# Designing a helical minibinder against a Bacillales ferredoxin

How can a binder grip a surface with so few large side chains to hold? The site on this ferredoxin from Bacillales was rich in alanine, glycine and cysteine, with an isoleucine, a tyrosine and several acidic residues among them. Small residues leave backbone exposed, so a partner had to fit closely without stranding polar groups.

Target sequence: MAKYTMVDKDTCIACGACGAAAPDLFDYDDEGIATAILDDNQGITEIDSDLEDDLLDAEEGCPTESIKVSNEPFHSHVGS

Starting binder, 68 residues: PPSGKSIAEVIRDAMEAVKNGDWEEAKADLRELLELRKQGPMSEESERLHAELRAMTIDFMIRRKAAR

The two are predicted to dock like this:
């Protein structure tokens, strides 16, 4: 089942948890806010099955639910 | 009520939870921090404490990941 991810930067509090859980999927901007790095936080790239466990760990560990996971591509980032 | 704590107090509580390995408690504290941040800017002291908490959280998560 395909999975997509992006970070809700409005609720991210820069705790660092997701980049530690899934270093291949998330990195931090200049302010420490998480970014889904495969596609500049667009959420339109299918996540490699090898990274799904890390993705789910990052989602579970995010205190503010800022790591979004979907079976459909996101498109909200494009228009901002 | 959760809103009785200052930002610095919430960050210190989260740091203590991480030291104790209690990530569920740390997450609850961090959710409260998000709400408090909406009410006003963080002080310079709170920014320093947040940076320390972030470093502790990264270390905690790396160790947790390695242990599973």
């Amino acid at each position: 089942m395909a999975k997509y991810t992006m970070v809700d930067k409005d609720t991210c509090i820069a705790c660092g948890a997701c980049g530690a859980a899934a270093p291949d999927l998330f990195d931090y901007d200049d302010e420490g806010i998480a970014t889904a790095i495969l596609d500049d936080n667009q959420g339109i790239t299918e996540i490699d099955s090898d990274l799904e466990d890390d993705l789910l760990d990052a989602e579970e560990g995010c205190p503010t639910e800022s790591i979004k996971v979907s079976n459909e591509p996101f498109h909200s980032h494009v228009g901002s | 009520p959760p809103s009785g704590k200052s930002i610095a107090e919430v960050i210190r509580d989260a740091m203590e939870a991480v030291k104790n390995g209690d990530w569920e408690e740390a997450k609850a504290d961090l959710r409260e921090l998000l709400e408090l941040r909406k009410q006003g800017p963080m002080s310079e002291e709170s920014e320093r404490l947040h940076a320390e908490l972030r470093a502790m959280t990264i270390d905690f998560m790396i160790r947790r990941k390695a242990a599973r």

All structures, and every gain, loss or lack of change described here, were estimated by computation rather than measured. Each design added several mutations to the incumbent, the best design up to that point, and was compared with it.

## The contact faces of helices 2 and 3

Design 1 combined W23Y, L34M, T57S and R68Q, and the predicted effect was strongly negative. No reliable complex emerged. In the starting binder, Trp23 had rested on target Ala17 and Gly61, hydrogen bonding to the latter's backbone, while Leu34 lay against target Thr11, Ile13 and Thr64. Smaller residues at 23 and 57 may have loosened the fit, and glutamine could not replace Arg68's salt bridges to target Asp54 and Asp57.

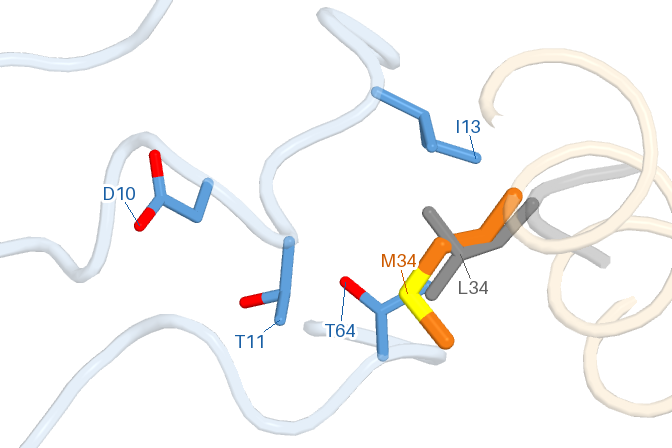
L34M near target Thr11, Ile13 and Thr64, with the old side chain in gray, the new one in orange and target residues in blue. Each close-up shows one of several predicted models, with close polar atoms joined by dashes; the text follows the consensus of the predictions, so the two can differ.

L30E, H50R, I58R and K65F, in design 2, were predicted to be very damaging, and the binder's placement became uncertain. Leu30 had covered target Ile13 and Pro63, and Ile58 had met target Gly16, so charges were arriving at nonpolar contacts. Phenylalanine also removed the charge that had paired Lys65 with target Asp54.

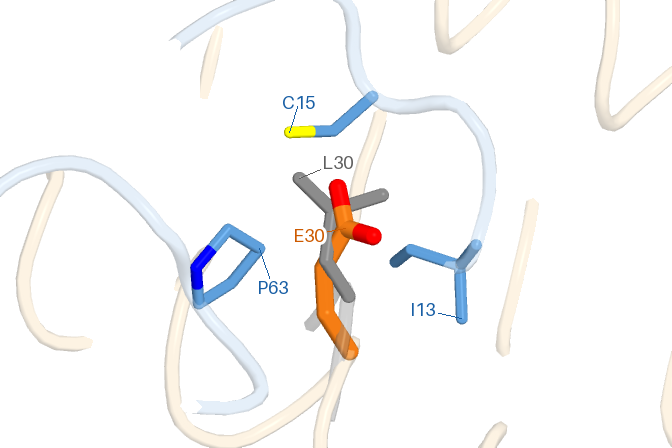
L30E beside target Ile13, Cys15 and Pro63.

With K27T, H50Y and I58N, design 3 was far less likely to bind, by the model, which found no dependable pose. Lys27 had hydrogen bonded to the backbone of target Glu60, and His50 to that of target Ile13. Threonine was probably too short to do the same, and tyrosine placed its donor elsewhere.

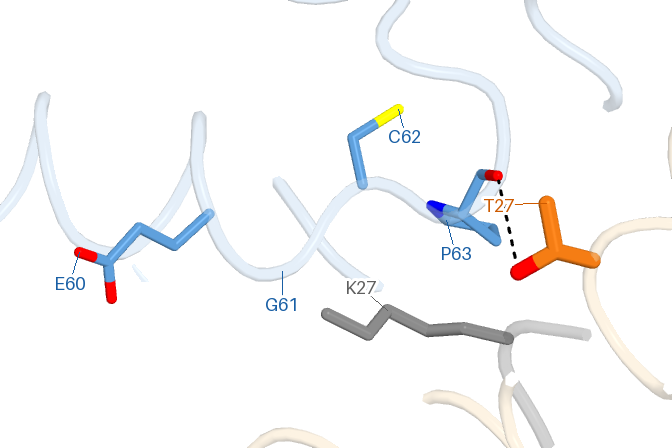
K27T beside target Glu60, Gly61 and Pro63.

Design 4 carried R37I, H50K and M61I, which were predicted to be tolerated, with too little difference to displace the incumbent. Lys50 kept the backbone bond to target Ile13 but lost the packing on Ala14. Ile61 retained target Ala17 and Ala20 and added Ala21, a patch suited to an aliphatic side chain. Ile37 gave up only a glancing contact.

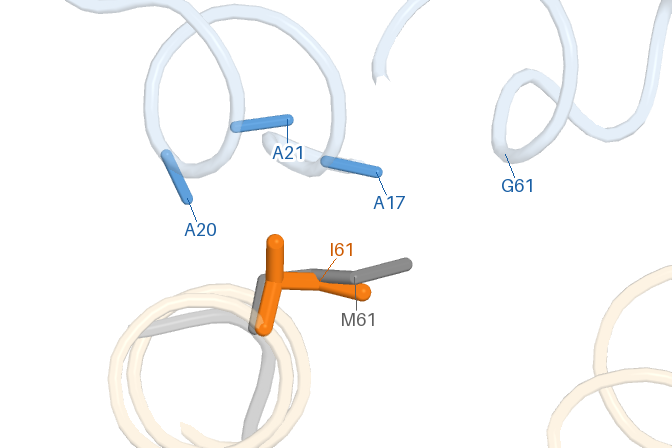
M61I among target Ala17, Ala20 and Ala21.

For design 5, with L30F, L34E and I62P, the predicted effect was heavily negative, and no clear binding arrangement remained. Both leucines flanking target Ile13 had been replaced, one by a rigid ring and the other by a charge. Ile62 had only grazed the target, but proline there could have distorted helix 3.

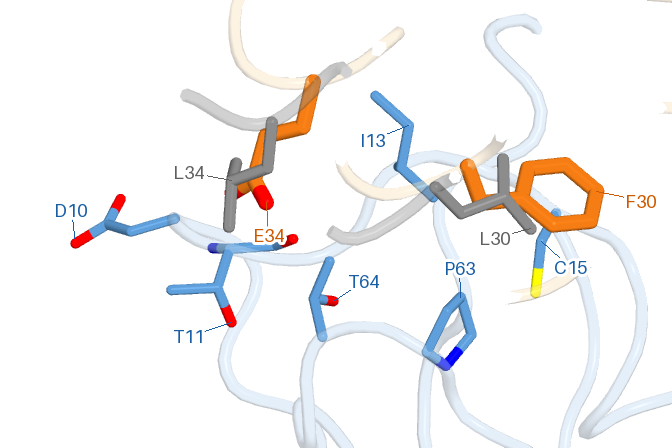
L30F and L34E around target Thr11, Ile13, Pro63 and Thr64.

## The target loop from Ile13 to Gly16

Design 6 (K27L, L34Y, R37A and R54Q) was expected to be a weaker binder. Arg54 had hydrogen bonded to the backbone of target Ala14 and Gly32 and packed against Cys15, Gly16 and Tyr28. The shorter glutamine reached only Ala14 and Cys15. Tyr34 kept leucine's partners, but Leu27 lost the bond to target Glu60, and Trp23 lost its bond to target Gly61. Thinner backbone bonding plausibly explained the decline.

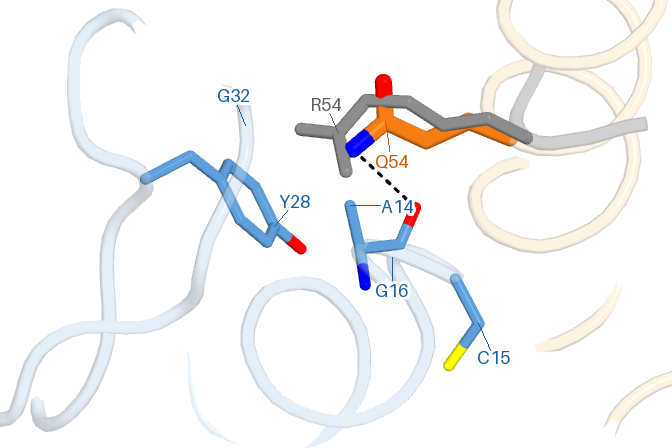
R54Q near target Ala14, Cys15, Tyr28 and Gly32.

L30R, R37F and I58V were predicted to be harmful in design 7. Arg30 still lay on target Ile13 and Pro63, Phe37 joined it on Ile13, and Val58 added target Ala20. However, Trp23 lost its packing on target Ala17 and its bond to Gly61. That loss, or a charge on a nonpolar patch, may have outweighed the additions.

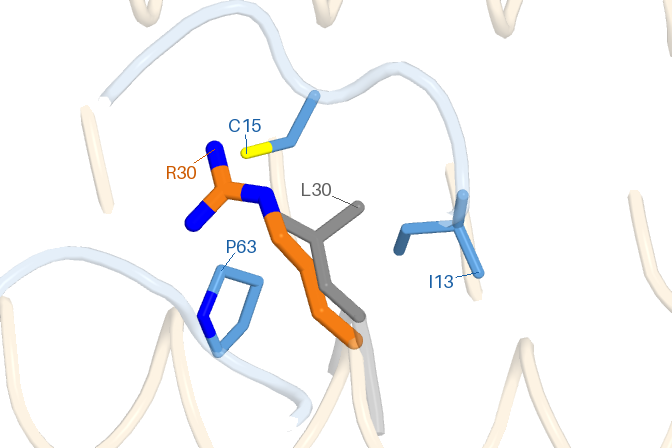
L30R against target Ile13, Cys15 and Pro63.

Design 8 introduced P1G, K38Q and R54M and was expected to be a much stronger binder. Met54 gave up arginine's hydrogen bonds but packed on target Cys15, Gly16, Tyr28 and Gly32. Binder Leu33 now reached target Ile13 and Thr57 reached Cys15, although Arg68 lost its salt bridge to target Asp54. Flexible methionine may have allowed closer seating. Gly1 and Gln38 made no lasting target contact, but their share of the gain could not be separated out. All three mutations were carried forward in the new incumbent.

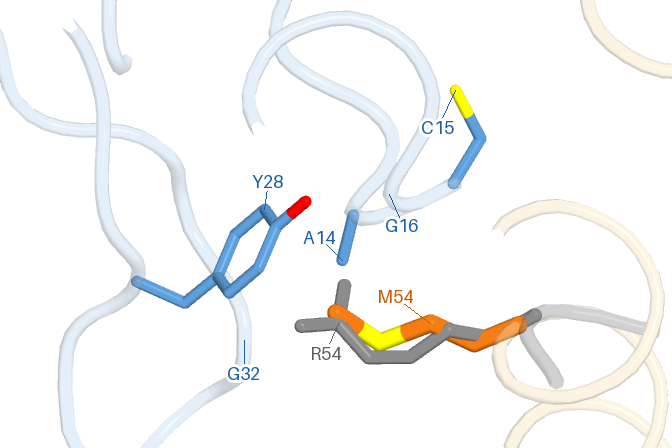
R54M beside target Cys15, Gly16, Tyr28 and Gly32.

## The acidic residues and the alanine patch

K27P, R37W, I62Q and R64K made design 9 much less likely to bind, by the model, and left its position unresolved. In the incumbent, Lys27 formed both a backbone bond and a salt bridge with target Glu60. Proline could supply neither and may have bent helix 2, while tryptophan added bulk where Arg37 met target Ile13. Positions 62 and 64 had been peripheral.

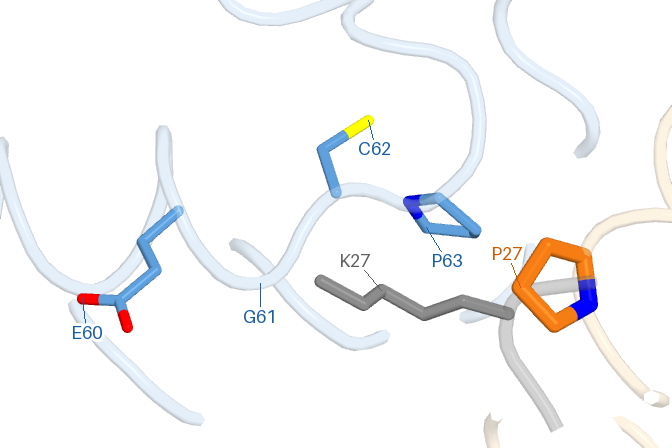
K27P near target Glu60, Gly61 and Pro63.

The predicted effect of R31K, L33R and K65F in design 10 was strongly negative. Lys31 only brushed the target, losing arginine's hydrogen bond to the Pro63 backbone, and Arg33 put a charge against target Ile13. Phe65 packed on target Ala20, Ala21 and Asp57 but forfeited the backbone bond to Ala21 and the salt bridge to Asp54. New backbone bonds from binder Arg37 and His50 evidently did not compensate.

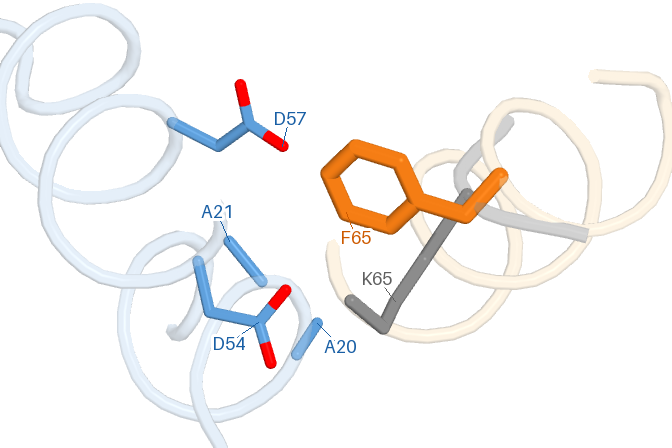
K65F near target Ala20, Ala21, Asp54 and Asp57.

Design 11, bearing R31Y, L33Q, R37K and I58L, was expected to be a far weaker binder and could not be placed with confidence. Tyrosine removed the guanidinium group that had served target Pro63. Both Leu33 and Arg37 had packed on target Ile13, and even the conservative I58L reshaped a contact with target Gly16 and Tyr28.

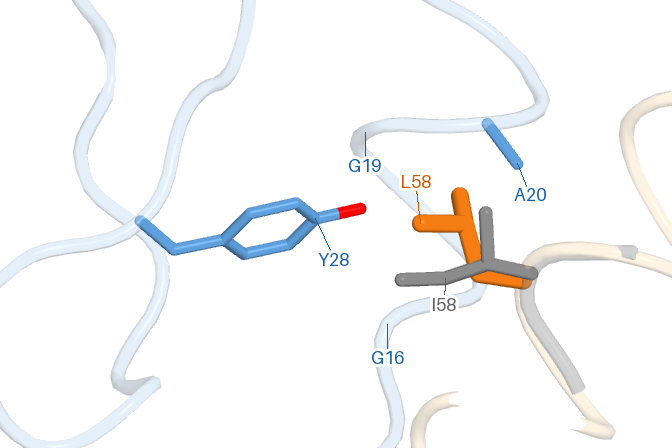
I58L near target Gly16, Ala20 and Tyr28, with the variant laid onto the earlier design's pose.

Next came R31F, T57F, M61Y and I62L in design 12, together predicted to be severely damaging. No convincing complex formed. Thr57 had fitted against target Cys15 and Ala17, and Met61 against Ala17 and Ala20. Aromatic rings may have been too large for this shallow surface, and Phe31 had no side-chain donor for target Pro63.

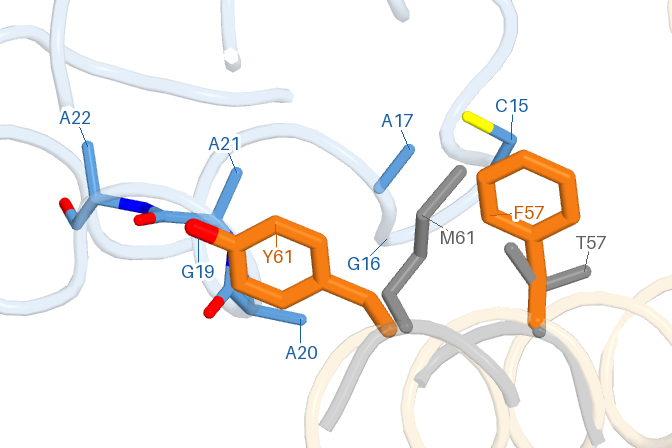
M61Y and T57F over target Cys15, Ala17 and Ala20, with the variant laid onto the earlier design's pose.

Design 13 made the mutations K27I, L33Y and K65V and was far less likely to bind, by the model. Its pose was undetermined. Branched hydrocarbons had replaced the lysines paired with target Glu60 and Asp54, presumably leaving those acids without partners, while tyrosine enlarged a contact with target Ile13.

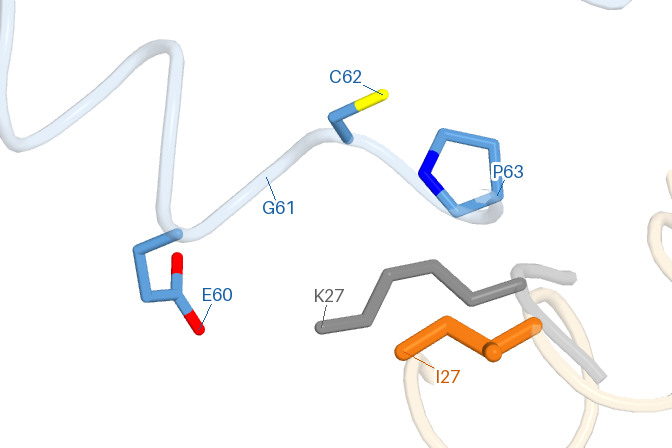
K27I beside target Glu60 and Pro63, with the variant laid onto the earlier design's pose.

## The Ile13 and Pro63 patch and the Tyr28 edge

In design 14, K27L, R31K, H50Y and M54I were predicted to be highly harmful, with no trustworthy pose. The first three altered residues that had bonded to the target backbone at Glu60, Pro63 and Ile13. Isoleucine, shorter and branched, may also have failed to span methionine's contacts from target Cys15 to Tyr28.

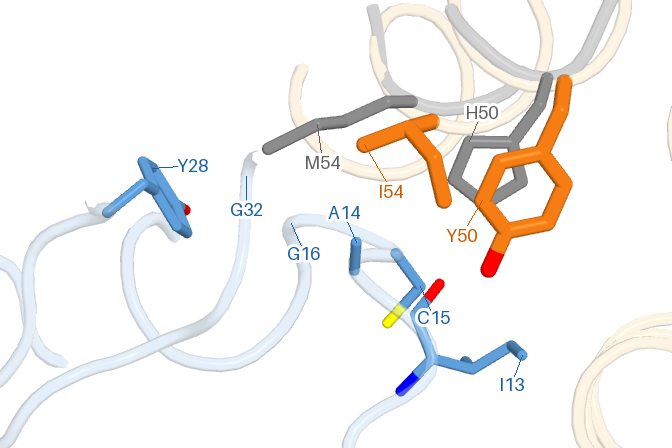
M54I and H50Y near target Ile13, Cys15 and Tyr28, with the variant laid onto the earlier design's pose.

K27R, L34I, M61N and K65E gave design 15 a sharply negative predicted effect and no settled orientation. Arg27 and Ile34 preserved charge and hydrophobicity, respectively, but changed shape. Asparagine brought a polar group to the target's alanine patch, and Glu65 would probably have been repelled by target Asp54.

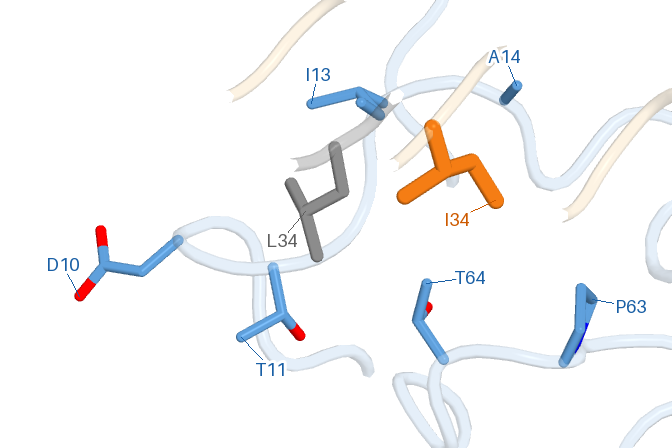
L34I beside target Thr11, Ile13 and Thr64.

Design 16 (E24Q, K27P and L30R) was expected to be a much weaker binder, and the model could not seat it reliably. E24Q removed a negative charge near target Glu60, which is sensible in principle. Any benefit was apparently overwhelmed by proline within helix 2 and arginine where Leu30 had covered target Ile13, Cys15 and Pro63.

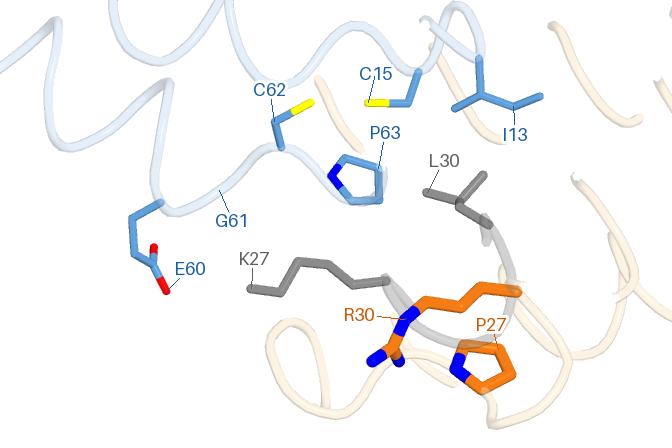
L30R and K27P near target Ile13, Glu60 and Pro63, with the variant laid onto the earlier design's pose.

L34I, R37Q and K65F, in design 17, were predicted to be very damaging and yielded no credible pose. The first two altered the packing around target Ile13, and the third again removed lysine's partnership with target Ala21 and Asp54. Their separate costs remained unknown.

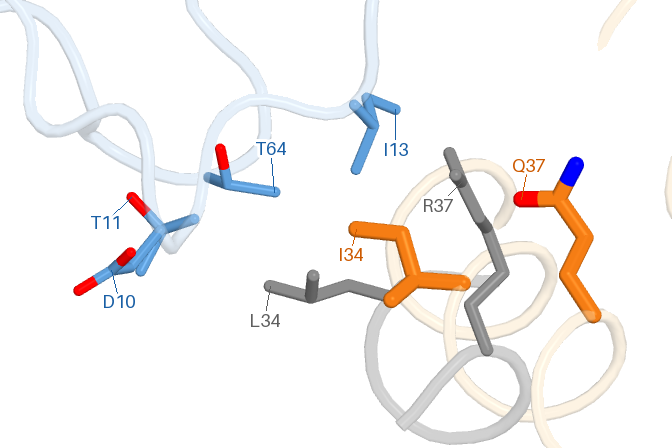
L34I and R37Q near target Thr11, Ile13 and Thr64.

With L30W, M54F and I58L, design 18 was much less likely to bind, by the model. Trp30 kept leucine's partners, Phe54 exchanged target Gly32 for Ala14, and Leu58 added target Ala20. Elsewhere, Lys27 lost its salt bridge and Leu34 its contact with target Thr11. The larger rings may have shifted the binder, though these modest changes did not fully explain so large a drop.

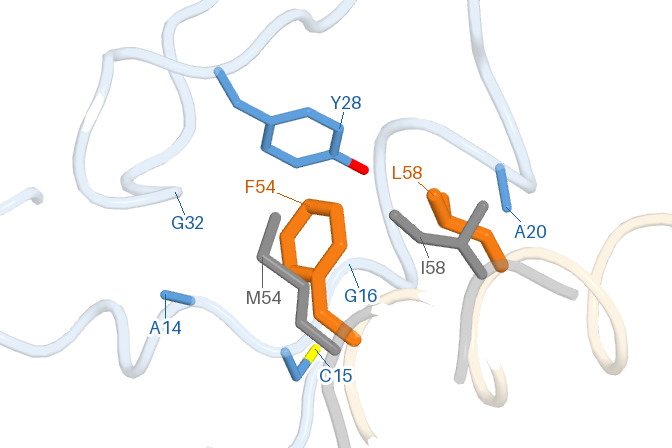
M54F and I58L near target Ala14, Gly16, Ala20 and Tyr28.

Design 19 combined D29H, R37M, S46D and M54R, which were predicted to be advantageous, and it became the incumbent. Restored Arg54 again hydrogen bonded to the backbone of target Ala14 and Gly32 and packed on Tyr28. Met37 offered target Ile13 an uncharged partner, while Leu33 lost that contact and Thr57 lost target Cys15. His29 and Asp46 had no sustained contact with the target. Since gains had accompanied both removing and restoring Arg54, its value probably depended on the accompanying mutations.

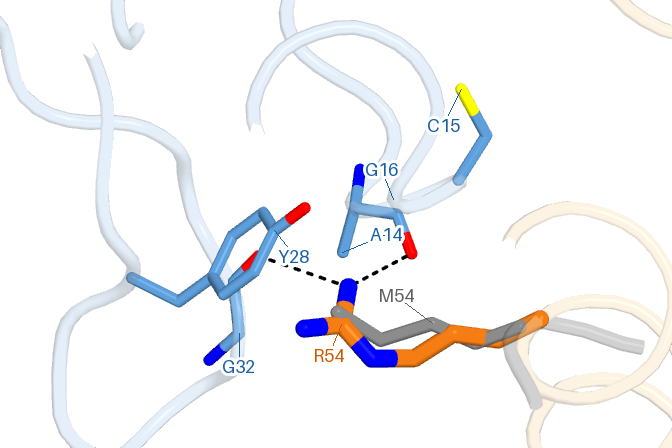
M54R near target Ala14, Tyr28 and Gly32.

## The whole interface

Design 19 was the best overall, with a confidently modelled interface, and was expected to be a far stronger binder than the start. It differed by P1G, D29H, R37M, K38Q and S46D, of which only Met37 touched the target.

Final binder: GPSGKSIAEVIRDAMEAVKNGDWEEAKAHLRELLELMQQGPMSEEDERLHAELRAMTIDFMIRRKAAR

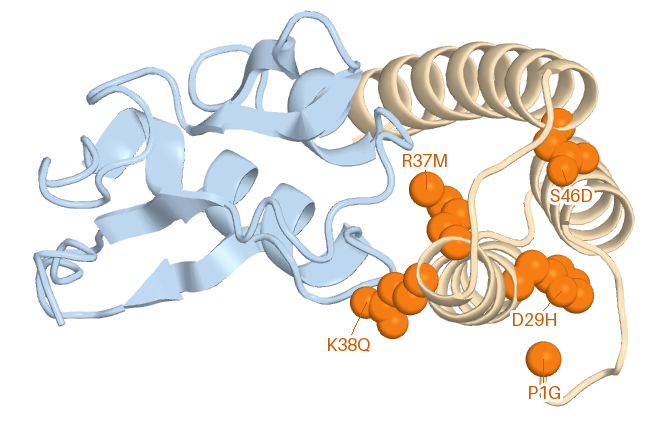
The final complex, with the target in pale blue, the binder in pale orange and side chains that differ from the start as orange spheres.

Because mutations came in groups, preferences at single positions remained inferences. The predictions favored aliphatic cover around target Ile13 and Pro63, from binder Leu30, Leu34 and Met37. Over target Gly16 and the alanines, they favored Trp23, a small Thr57, Ile58, and methionine or isoleucine at 61. They also favored donors able to reach the target backbone: Trp23, Lys27, Arg31, histidine or lysine at 50, and Lys65. Binder position 54 suited a long, unbranched side chain, either arginine or methionine, and positive charges at 65 and 68 complemented target Asp54 and Asp57. The predictions disfavored designs with proline in the contact helices, charges at 30 or 34, new aromatic rings on the close-fitting face, or replacements for Lys27, Arg31 and Lys65.